# Shaping a minibinder against Cas4

The target is a bacterial CRISPR-associated exonuclease, Cas4, or possibly one domain of it.

Target sequence: MLNITVGDVKQYFYCPRIVYFNYLMSDFRPVTYKMEEGKLRESEEERLEKRRTLSRFGFPSPDKAEHKISKVFHLKLSSTSLGLSGLLDMALIKDDEVIPVDFKDGSFSKGEIVSLHHKYQLMGYGLLLEETYKRKSIKGFIHSLEDGKTKSVYFSEGAKMFLKGKLRKIREMILDEEFPDETRYRGRCRECEFSPICKG

Starting 80-residue minibinder: MSELEEQFKKILEYMIKQADKVISVLEQLLRALASSSASGGGSSHSFKEFFKRLFHLLLVARILRRQLQRVYEELEEENR

Folding the sequences together gives this model.
């Protein structure tokens, strides 16, 4: 089974054609600034979180709580059964729950909701955490490094099943070399590095 | 299968093979150009435009190859 990454899931929900270009024309793909910048901020935030209590996320301090909450950083996760892998910034591990935490650059806009591609990115991490820790993952967090705000995303069992179906579709697109439809959100094309070759 | 259908099938196989060769050459050329651009720093405008044109040609070649493969598979189904 072709292995894909949680990053590929995010990109697929953003625009399927980006995943096509990354896999089928990959040897000369430029490295995106956001991926490199996010990795750097992960390292800095990881160091800072080791020095803080979990009160910012609404969980008891792990040093005295009967319901321990552990922070684990820089998780390299994989699943042969899902054909999925990813590098996760941080996870919160509880007795009966695991919660992926992803960090973003920039602030949240007023009234901003979590985008679909970020929701399914977090859910991909959630599925990997469920397999790794044998605990349920029913929500994830996105935390802004700039404004310090956190947004919650909840995972229904129906949405998890939908994502598993999409993993198969992404693999089929790559293996069959099927050129997919573009994103319906045209604003994403203005900043897309592939726009000159995608649109002609 | 008719003789005409068999000839079409052989022609499609040939066209798919040629598309594969074009794809391979374009990939090699694009890798070489990307490597040269990185070492040269601030590449000229015409060099960057040439790179984009070749990258677009690679996309077109891949789409063509896929369409030829689809026609080939449809011909196979009719001869079941």
């Amino acid at each position: 089974m072709l292995n894909i990454t949680v990053g590929d899931v995010k990109q697929y929900f953003y625009c399927p054609r980006i995943v096509y270009f990354n896999y089928l024309m990959s040897d000369f793909r430029p490295v995106t600034y956001k991926m490199e910048e996010g990795k750097l901020r992960e390292s800095e935030e990881e160091r800072l979180e080791k020095r803080r209590t979990l009160s910012r996320f609404g969980f008891p301090s792990p040093d005295k709580a009967e319901h321990k909450i552990s922070k684990v950083f820089h998780l390299k996760l994989s699943s042969t059964s899902l054909g999925l892998s990813g590098l996760l910034d941080m996870a919160l591990i509880k007795d009966d729950e695991v919660i992926p935490v992803d960090f973003k650059d920039g602030s949240f806009s007023k009234g901003e909701i979590v985008s679909l591609h970020h929701k399914y990115q977090l859910m991909g991490y959630g599925l990997l955490l469920e397999e790794t820790y044998k605990r349920k993952s029913i929500k994830g967090f996105i935390h802004s490094l700039e404004d310090g705000k956190t947004k919650s995303v909840y995972f229904s069992e129906g949405a998890k099943m939908f994502l598993k179906g999409k993993l198969r579709k992404i693999r089929e697109m790559i293996l069959d070399e099927e050129f997919p439809d573009e994103t319906r959100y045209r604003g994403r094309c203005r900043e897309c590095e592939f726009s000159p070759i995608c649109k002609g | 299968m008719s003789e005409l259908e068999e000839q079409f099938k052989k022609i499609l196989e040939y066209m798919i093979k040629q598309a594969d060769k074009v794809i391979s050459v374009l990939e090699q050329l694009l890798r070489a150009l990307a490597s040269s651009s990185a070492s040269g720093g601030g590449s000229s405008h015409s060099f960057k435009e040439f790179f984009k044109r070749l990258f677009h040609l690679l996309l077109v070649a891949r789409i063509l190859r896929r369409q030829l493969q689809r026609v080939y598979e449809e011909l196979e189904e009719e001869n079941r």

The site spans three stretches of the target. Y20 to V31 offers hydrophobic side chains alongside the charged D27 and R29. The acidic run D176, E177 and E178 leads into F179, and E193 to G200 includes the nonpolar P196 and I197.

Every structure and outcome here is a computational prediction, and none comes from an assay. Each trial mutates the baseline, the best design so far. Target residues are labelled as such, and all others belong to the binder.

## Helix 2 and its surroundings

Trial 1. The starting design has no reliable placement on the target, so F55 in helix 2 has no assignable contacts. What does F55G do?

Prediction: Computed binding goes up, and the mutation is kept. The binder now settles on the target, with G55 just grazing target M25 and I197. Glycine usually destabilizes a helix, but removing a bulky ring may let this one approach the surface.

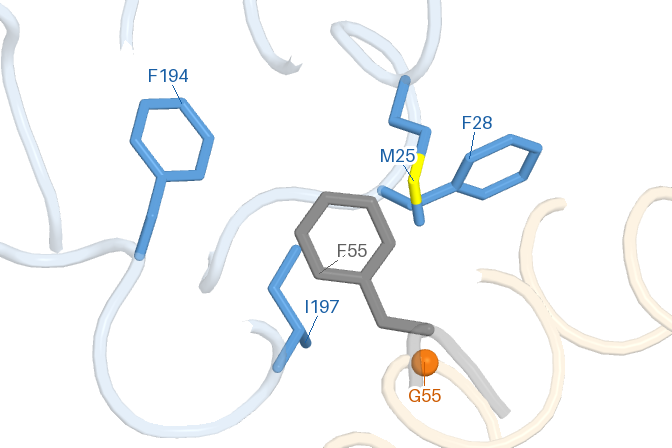
F55G near target M25, F28, F194 and I197, with the old side chain in gray, the new residue in orange and target residues in blue. Each close-up shows one of several predicted models, with close polar atoms joined by dashes; the discussion ignores those that don't recur across predictions.

Trial 2. Neither A34 in helix 1 nor Q69 in helix 2 touches the target consistently. Do A34H and Q69K matter?

Prediction: The pair outperforms the baseline in silico and is carried forward. Neither new residue makes a lasting contact. Elsewhere, R65 gains a salt bridge to target E177, R66 packs against that same glutamate, and F51 leaves target R29. Extra positive charge may suit the acidic run, but the contacts do not show which mutation helps.

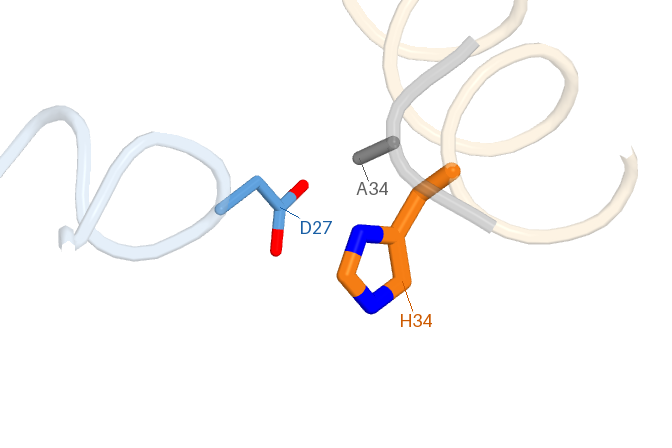
A34H shown with target D27.

## The hydrophobic patch around target M25

Trial 3. L58 and R62 both rest against target M25. R62 also hydrogen-bonds to the backbone of target L24 and forms a salt bridge with target E177. How do L58K and R62F fare?

Prediction: The predicted loss is large, and the baseline stands. The variant has no dependable binding position. Placing a charge against methionine could be responsible, as could replacing arginine's polar contacts with a rigid ring.

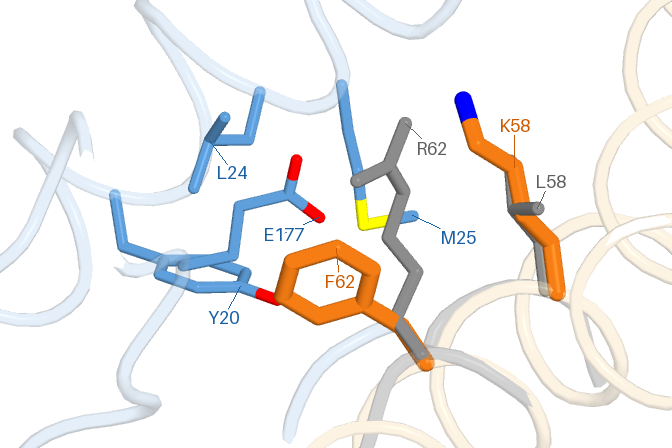
R62F and L58K laid onto the earlier design's pose, with target Y20, L24, M25 and E177.

Trial 4. F51 lies against target F28, while L59 nestles among target F21, M25, F179 and I197. What follows from F51I with L59M?

Prediction: Computed binding falls sharply, and the pair is dropped. No convincing complex forms, although both positions stay hydrophobic. Side-chain shape probably matters at one or both, but this trial cannot separate them.

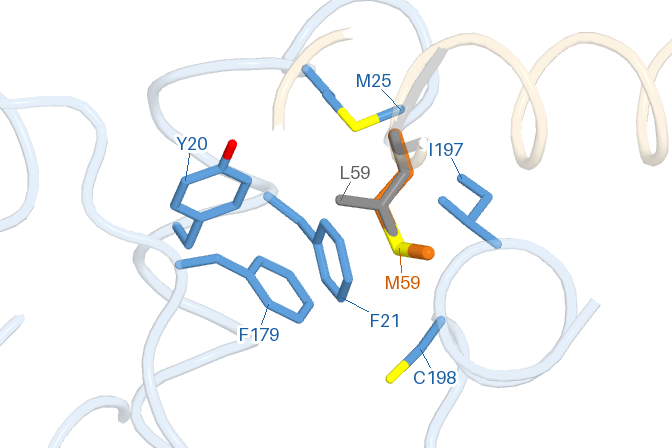
L59M among target Y20, F21, M25, F179, I197 and C198.

## The target's prolines and acidic loop

Trial 5. K52 in helix 2 touches target P196. What is the effect of K52Y?

Prediction: It is predicted to be beneficial, and Y52 joins the baseline. Tyrosine reaches both P30 and P196 of the target. Aromatic rings often pack well against proline, though the benefit could also come from removing lysine.

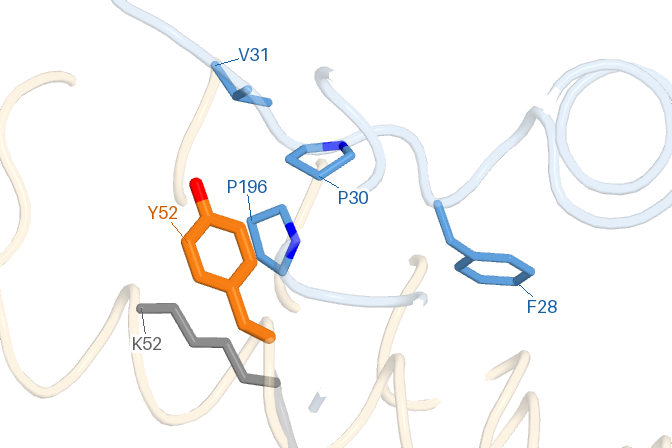
K52Y with target F28, P30, V31 and P196.

Trial 6. R66 hydrogen-bonds to the backbone of target D176 and lies along target E177 and E178, forming a salt bridge with the latter. What happens with R66G?

Prediction: Predicted affinity is far lower, so R66 stays. Glycine holds no consistent contact. E27 and L58 also lose target F28, and H56 loses its bond to the backbone of target G200, although R31 picks up target D27. Arginine likely anchors the helix to the acidic loop, and glycine may loosen the helix too.

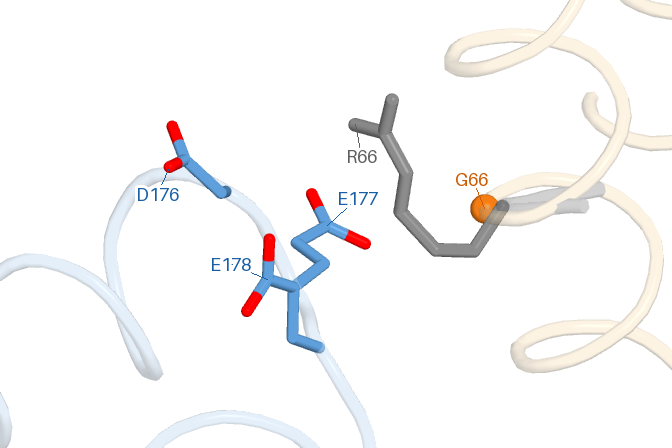
R66G beside target D176, E177 and E178.

## Around the target's aromatic residues

Trial 7. E27 and L30 in helix 1 touch target F28. In helix 2, L58 contacts target M25 and F28, and R70 pairs with target E178. How does the combination E27Q, L30I, L58R and R70Y perform?

Prediction: It underperforms by a wide margin in silico and is discarded. The binder can no longer be placed with confidence. As in trial 3, a positive charge at position 58 is a suspect, but so are the removal of the R70 salt bridge and the helix 1 changes.

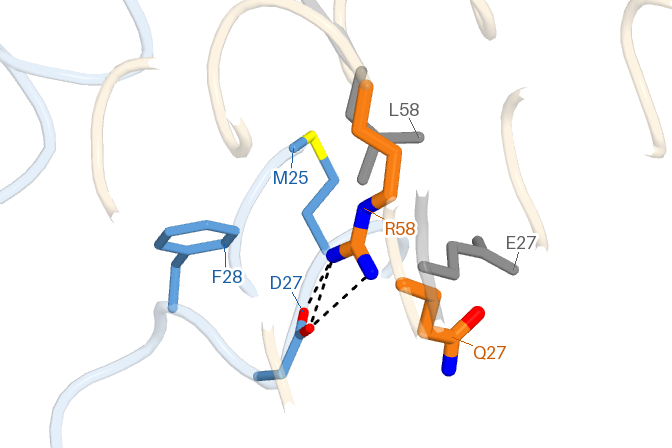
L58R and E27Q with target M25, D27 and F28.

Trial 8. In the current baseline, L59 is surrounded by target Y20, F21, M25 and F179. What does L59Y do here?

Prediction: This single mutation is predicted to be strongly deleterious, and leucine remains. The variant finds no settled position. The pocket probably lacks room for tyrosine's ring or a partner for its hydroxyl, so aromatic surroundings need not favor another aromatic residue.

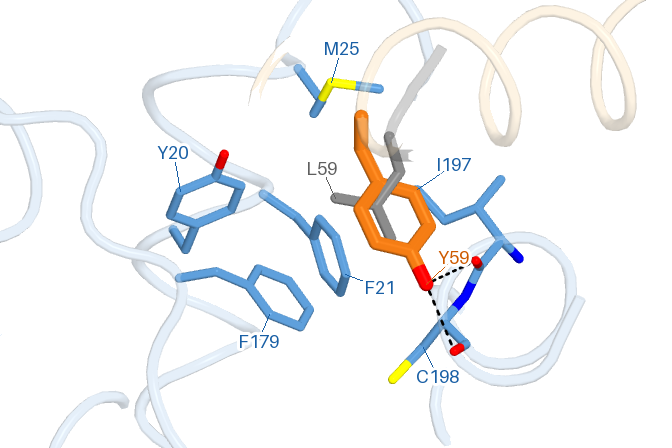
L59Y among target Y20, F21, M25, F179, I197 and C198.

## The edge between target F28 and G200

Trial 9. Y52 contacts target P30 and P196. How does Y52E compare?

Prediction: Computed binding is about the same, and the baseline keeps Y52. Glutamate retains target P196 but not target P30, which suggests that the second proline contact contributes little.

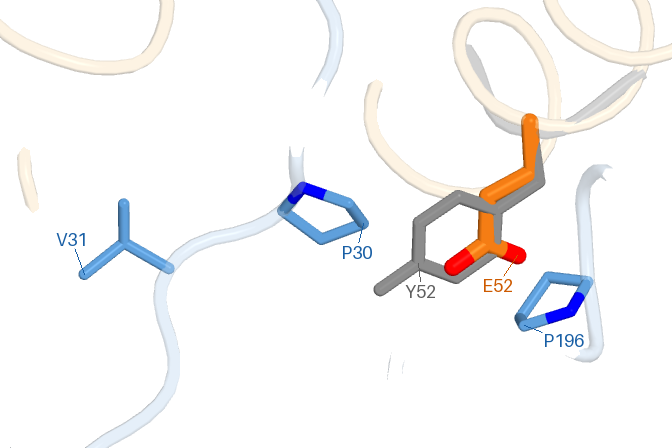
Y52E with target P30, V31 and P196.

Trial 10. Starting from the same tyrosine on the same two prolines, what about Y52V?

Prediction: It too is predicted to be neutral, leaving the baseline unchanged. Valine touches target P196 alone, while E27 and L58 lose target F28. Since three very different side chains do about equally well, the gain in trial 5 may owe more to losing lysine than to adding a ring.

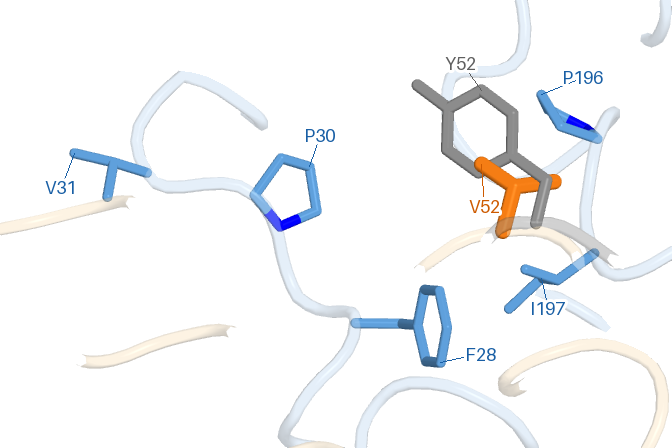
Y52V with target F28, P30, V31, P196 and I197.

Trial 11. R31 in helix 1 forms a salt bridge with target D27, and F51 now only brushes target F28. What comes of R31L with F51I?

Prediction: Predicted affinity hardly moves, and the pair is not adopted. L31 has no stable contact, while I51 packs against target F28. H34, Y52 and H56 gain contacts with target D27, F28 and I197, respectively. However, E27 and L58 leave target F28, and H56 loses its bond to target G200. These changes may cancel out. The tolerance of I51 here also makes L59M the likelier cause of the loss in trial 4.

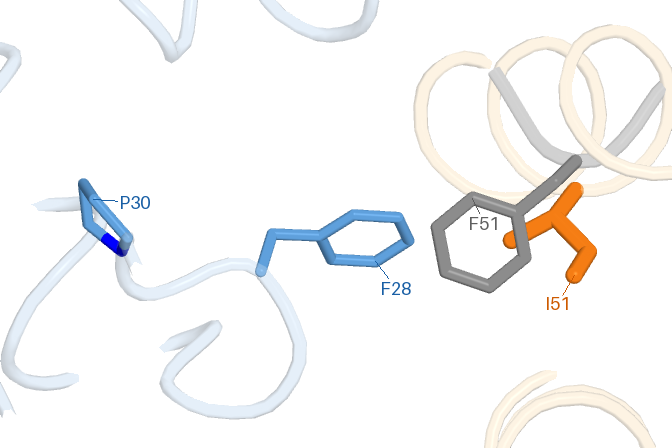
F51I beside target F28 and P30.

Trial 12. F51 skims target F28. H56 hydrogen-bonds to the backbone of target I197 and G200 and rests on the latter. What if F51I is paired with H56R?

Prediction: The result is a predicted gain, and both mutations are kept. I51 packs against target F28, while R56 bonds to the backbone of target I197 and C198 and lies against target I197 and G200. E27 and R31 now press on target D27, which in the case of E27 brings like charges together. E27 and L58 lose target F28, and R62 loses target M25. Arginine suits exposed backbone carbonyls at a helix end, making R56 a plausible contributor, though it is not tested alone.

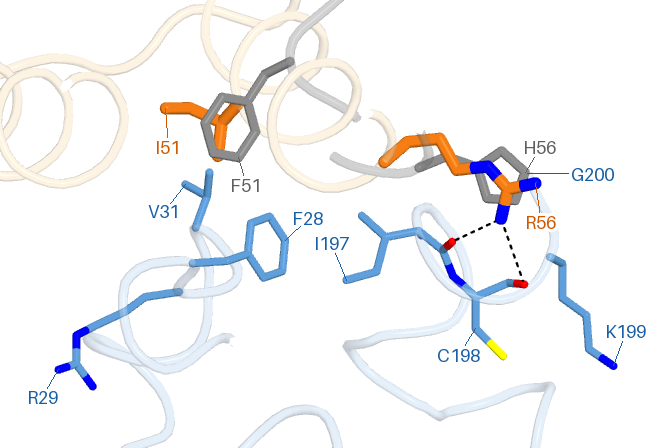
H56R and F51I with target F28, R29, V31 and I197 through G200.

## Contacts along both binder helices

Trial 13. E27 sits against the similarly charged target D27, H34 touches target R29 and bonds to its backbone, and L57 has no regular target partner. R62 packs against target L24, bonds to its backbone and pairs with target E177. What do E27H, H34Q, L57T and R62L do together?

Prediction: Computed binding rises, and all four enter the baseline. H27 hydrogen-bonds to target D27, Q34 preserves both contacts with target R29, and T57 remains without a partner. L62 lies against target L24 and M25. Relief of charge repulsion and added hydrophobic packing are both plausible reasons. Arginine appears dispensable at position 62, so the loss in trial 3 more likely reflects K58 or the shape of F62.

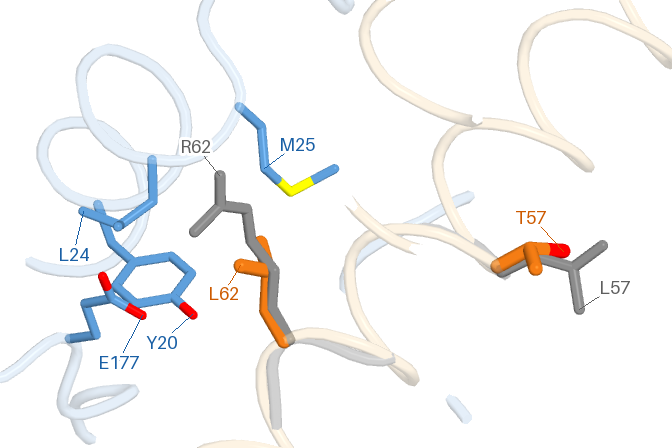
R62L and L57T with target Y20, L24, M25 and E177.

Trial 14. Q34 engages target R29, K48 touches target V31, Y52 now spans target F28 and P196, and I63 rests on target F179. How does the design respond to Q34K, K48Q, Y52D and I63R?

Prediction: Predicted affinity drops steeply, and none of the four is retained. No trustworthy arrangement of the complex emerges. K34 may repel target R29, while R63 and D52 put charges against nonpolar surfaces, but their separate effects are unknown.

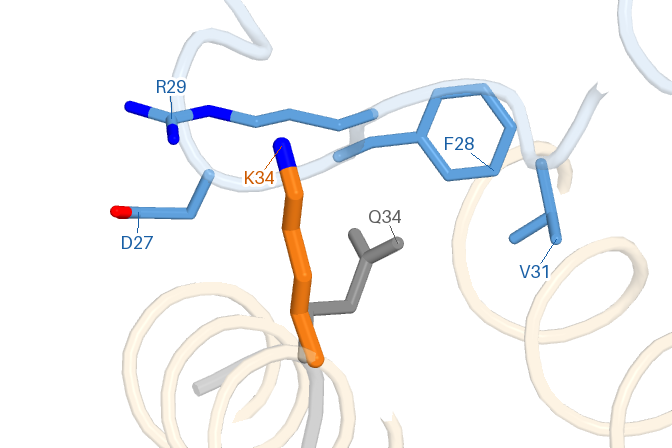
Q34K laid onto the earlier design's pose, with target D27, F28, R29 and V31.

Trial 15. R66 still bonds to the backbone of target D176, packs along target E177 and E178, and pairs its charge with the latter. What does R66G do in this baseline?

Prediction: It underperforms in silico, though less severely than in trial 6, and R66 is retained. G66 makes only glancing contact with target E177. K69 forms a new salt bridge to that glutamate, which may partly compensate.

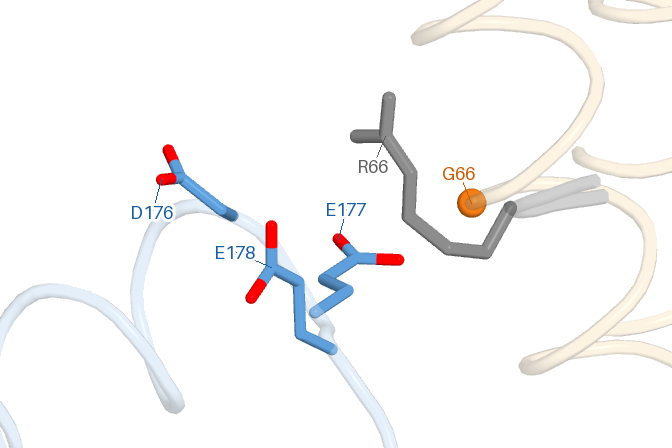
R66G with target D176, E177 and E178.

## The whole interface

The best design comes from trial 13. It carries E27H, A34Q, F51I, K52Y, F55G, H56R, L57T, R62L and Q69K relative to the start, which it far outperforms in silico, and its interface is modelled with confidence.

Final sequence: MSELEEQFKKILEYMIKQADKVISVLHQLLRALQSSSASGGGSSHSFKEFIYRLGRTLLVALILRRQLKRVYEELEEENR

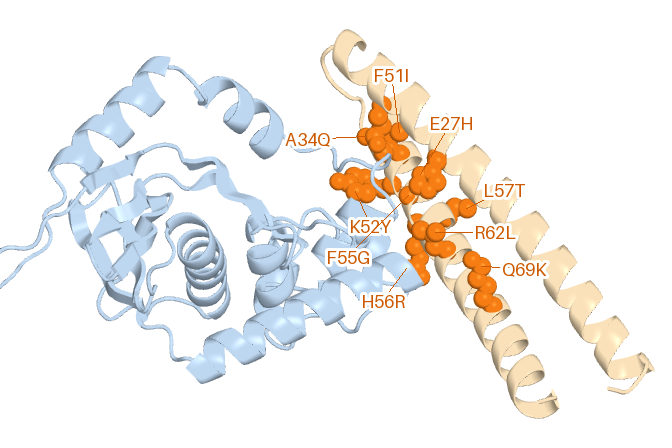
The final complex, with the target in pale blue, the binder in pale orange and side chains that differ from the start as orange spheres.

The predictions favor an aliphatic face on helix 2, with L58, L59, L62 and I63 covering the patch formed by target Y20, F21, L24, M25 and F179. Nearby, glycine is preferred to phenylalanine at position 55. I51, Y52 and helix 1's L30 gather around target F28, although position 52 also accepts valine or glutamate in an earlier baseline.

Around this core, the favored side chains are polar or positive. R65, R66 and R70 meet the target's acidic loop, with the most direct evidence for R66. H27 and R31 complement target D27, while Q34 and R56 hydrogen-bond to the target backbone.

The clearest things to avoid, according to the predictions, are tyrosine at position 59 and glycine at 66, with lysine at 52 a lesser liability. Methionine at 59 and positive charges at 34, 58 or 63 also deserve caution, though that evidence comes only from combined mutations.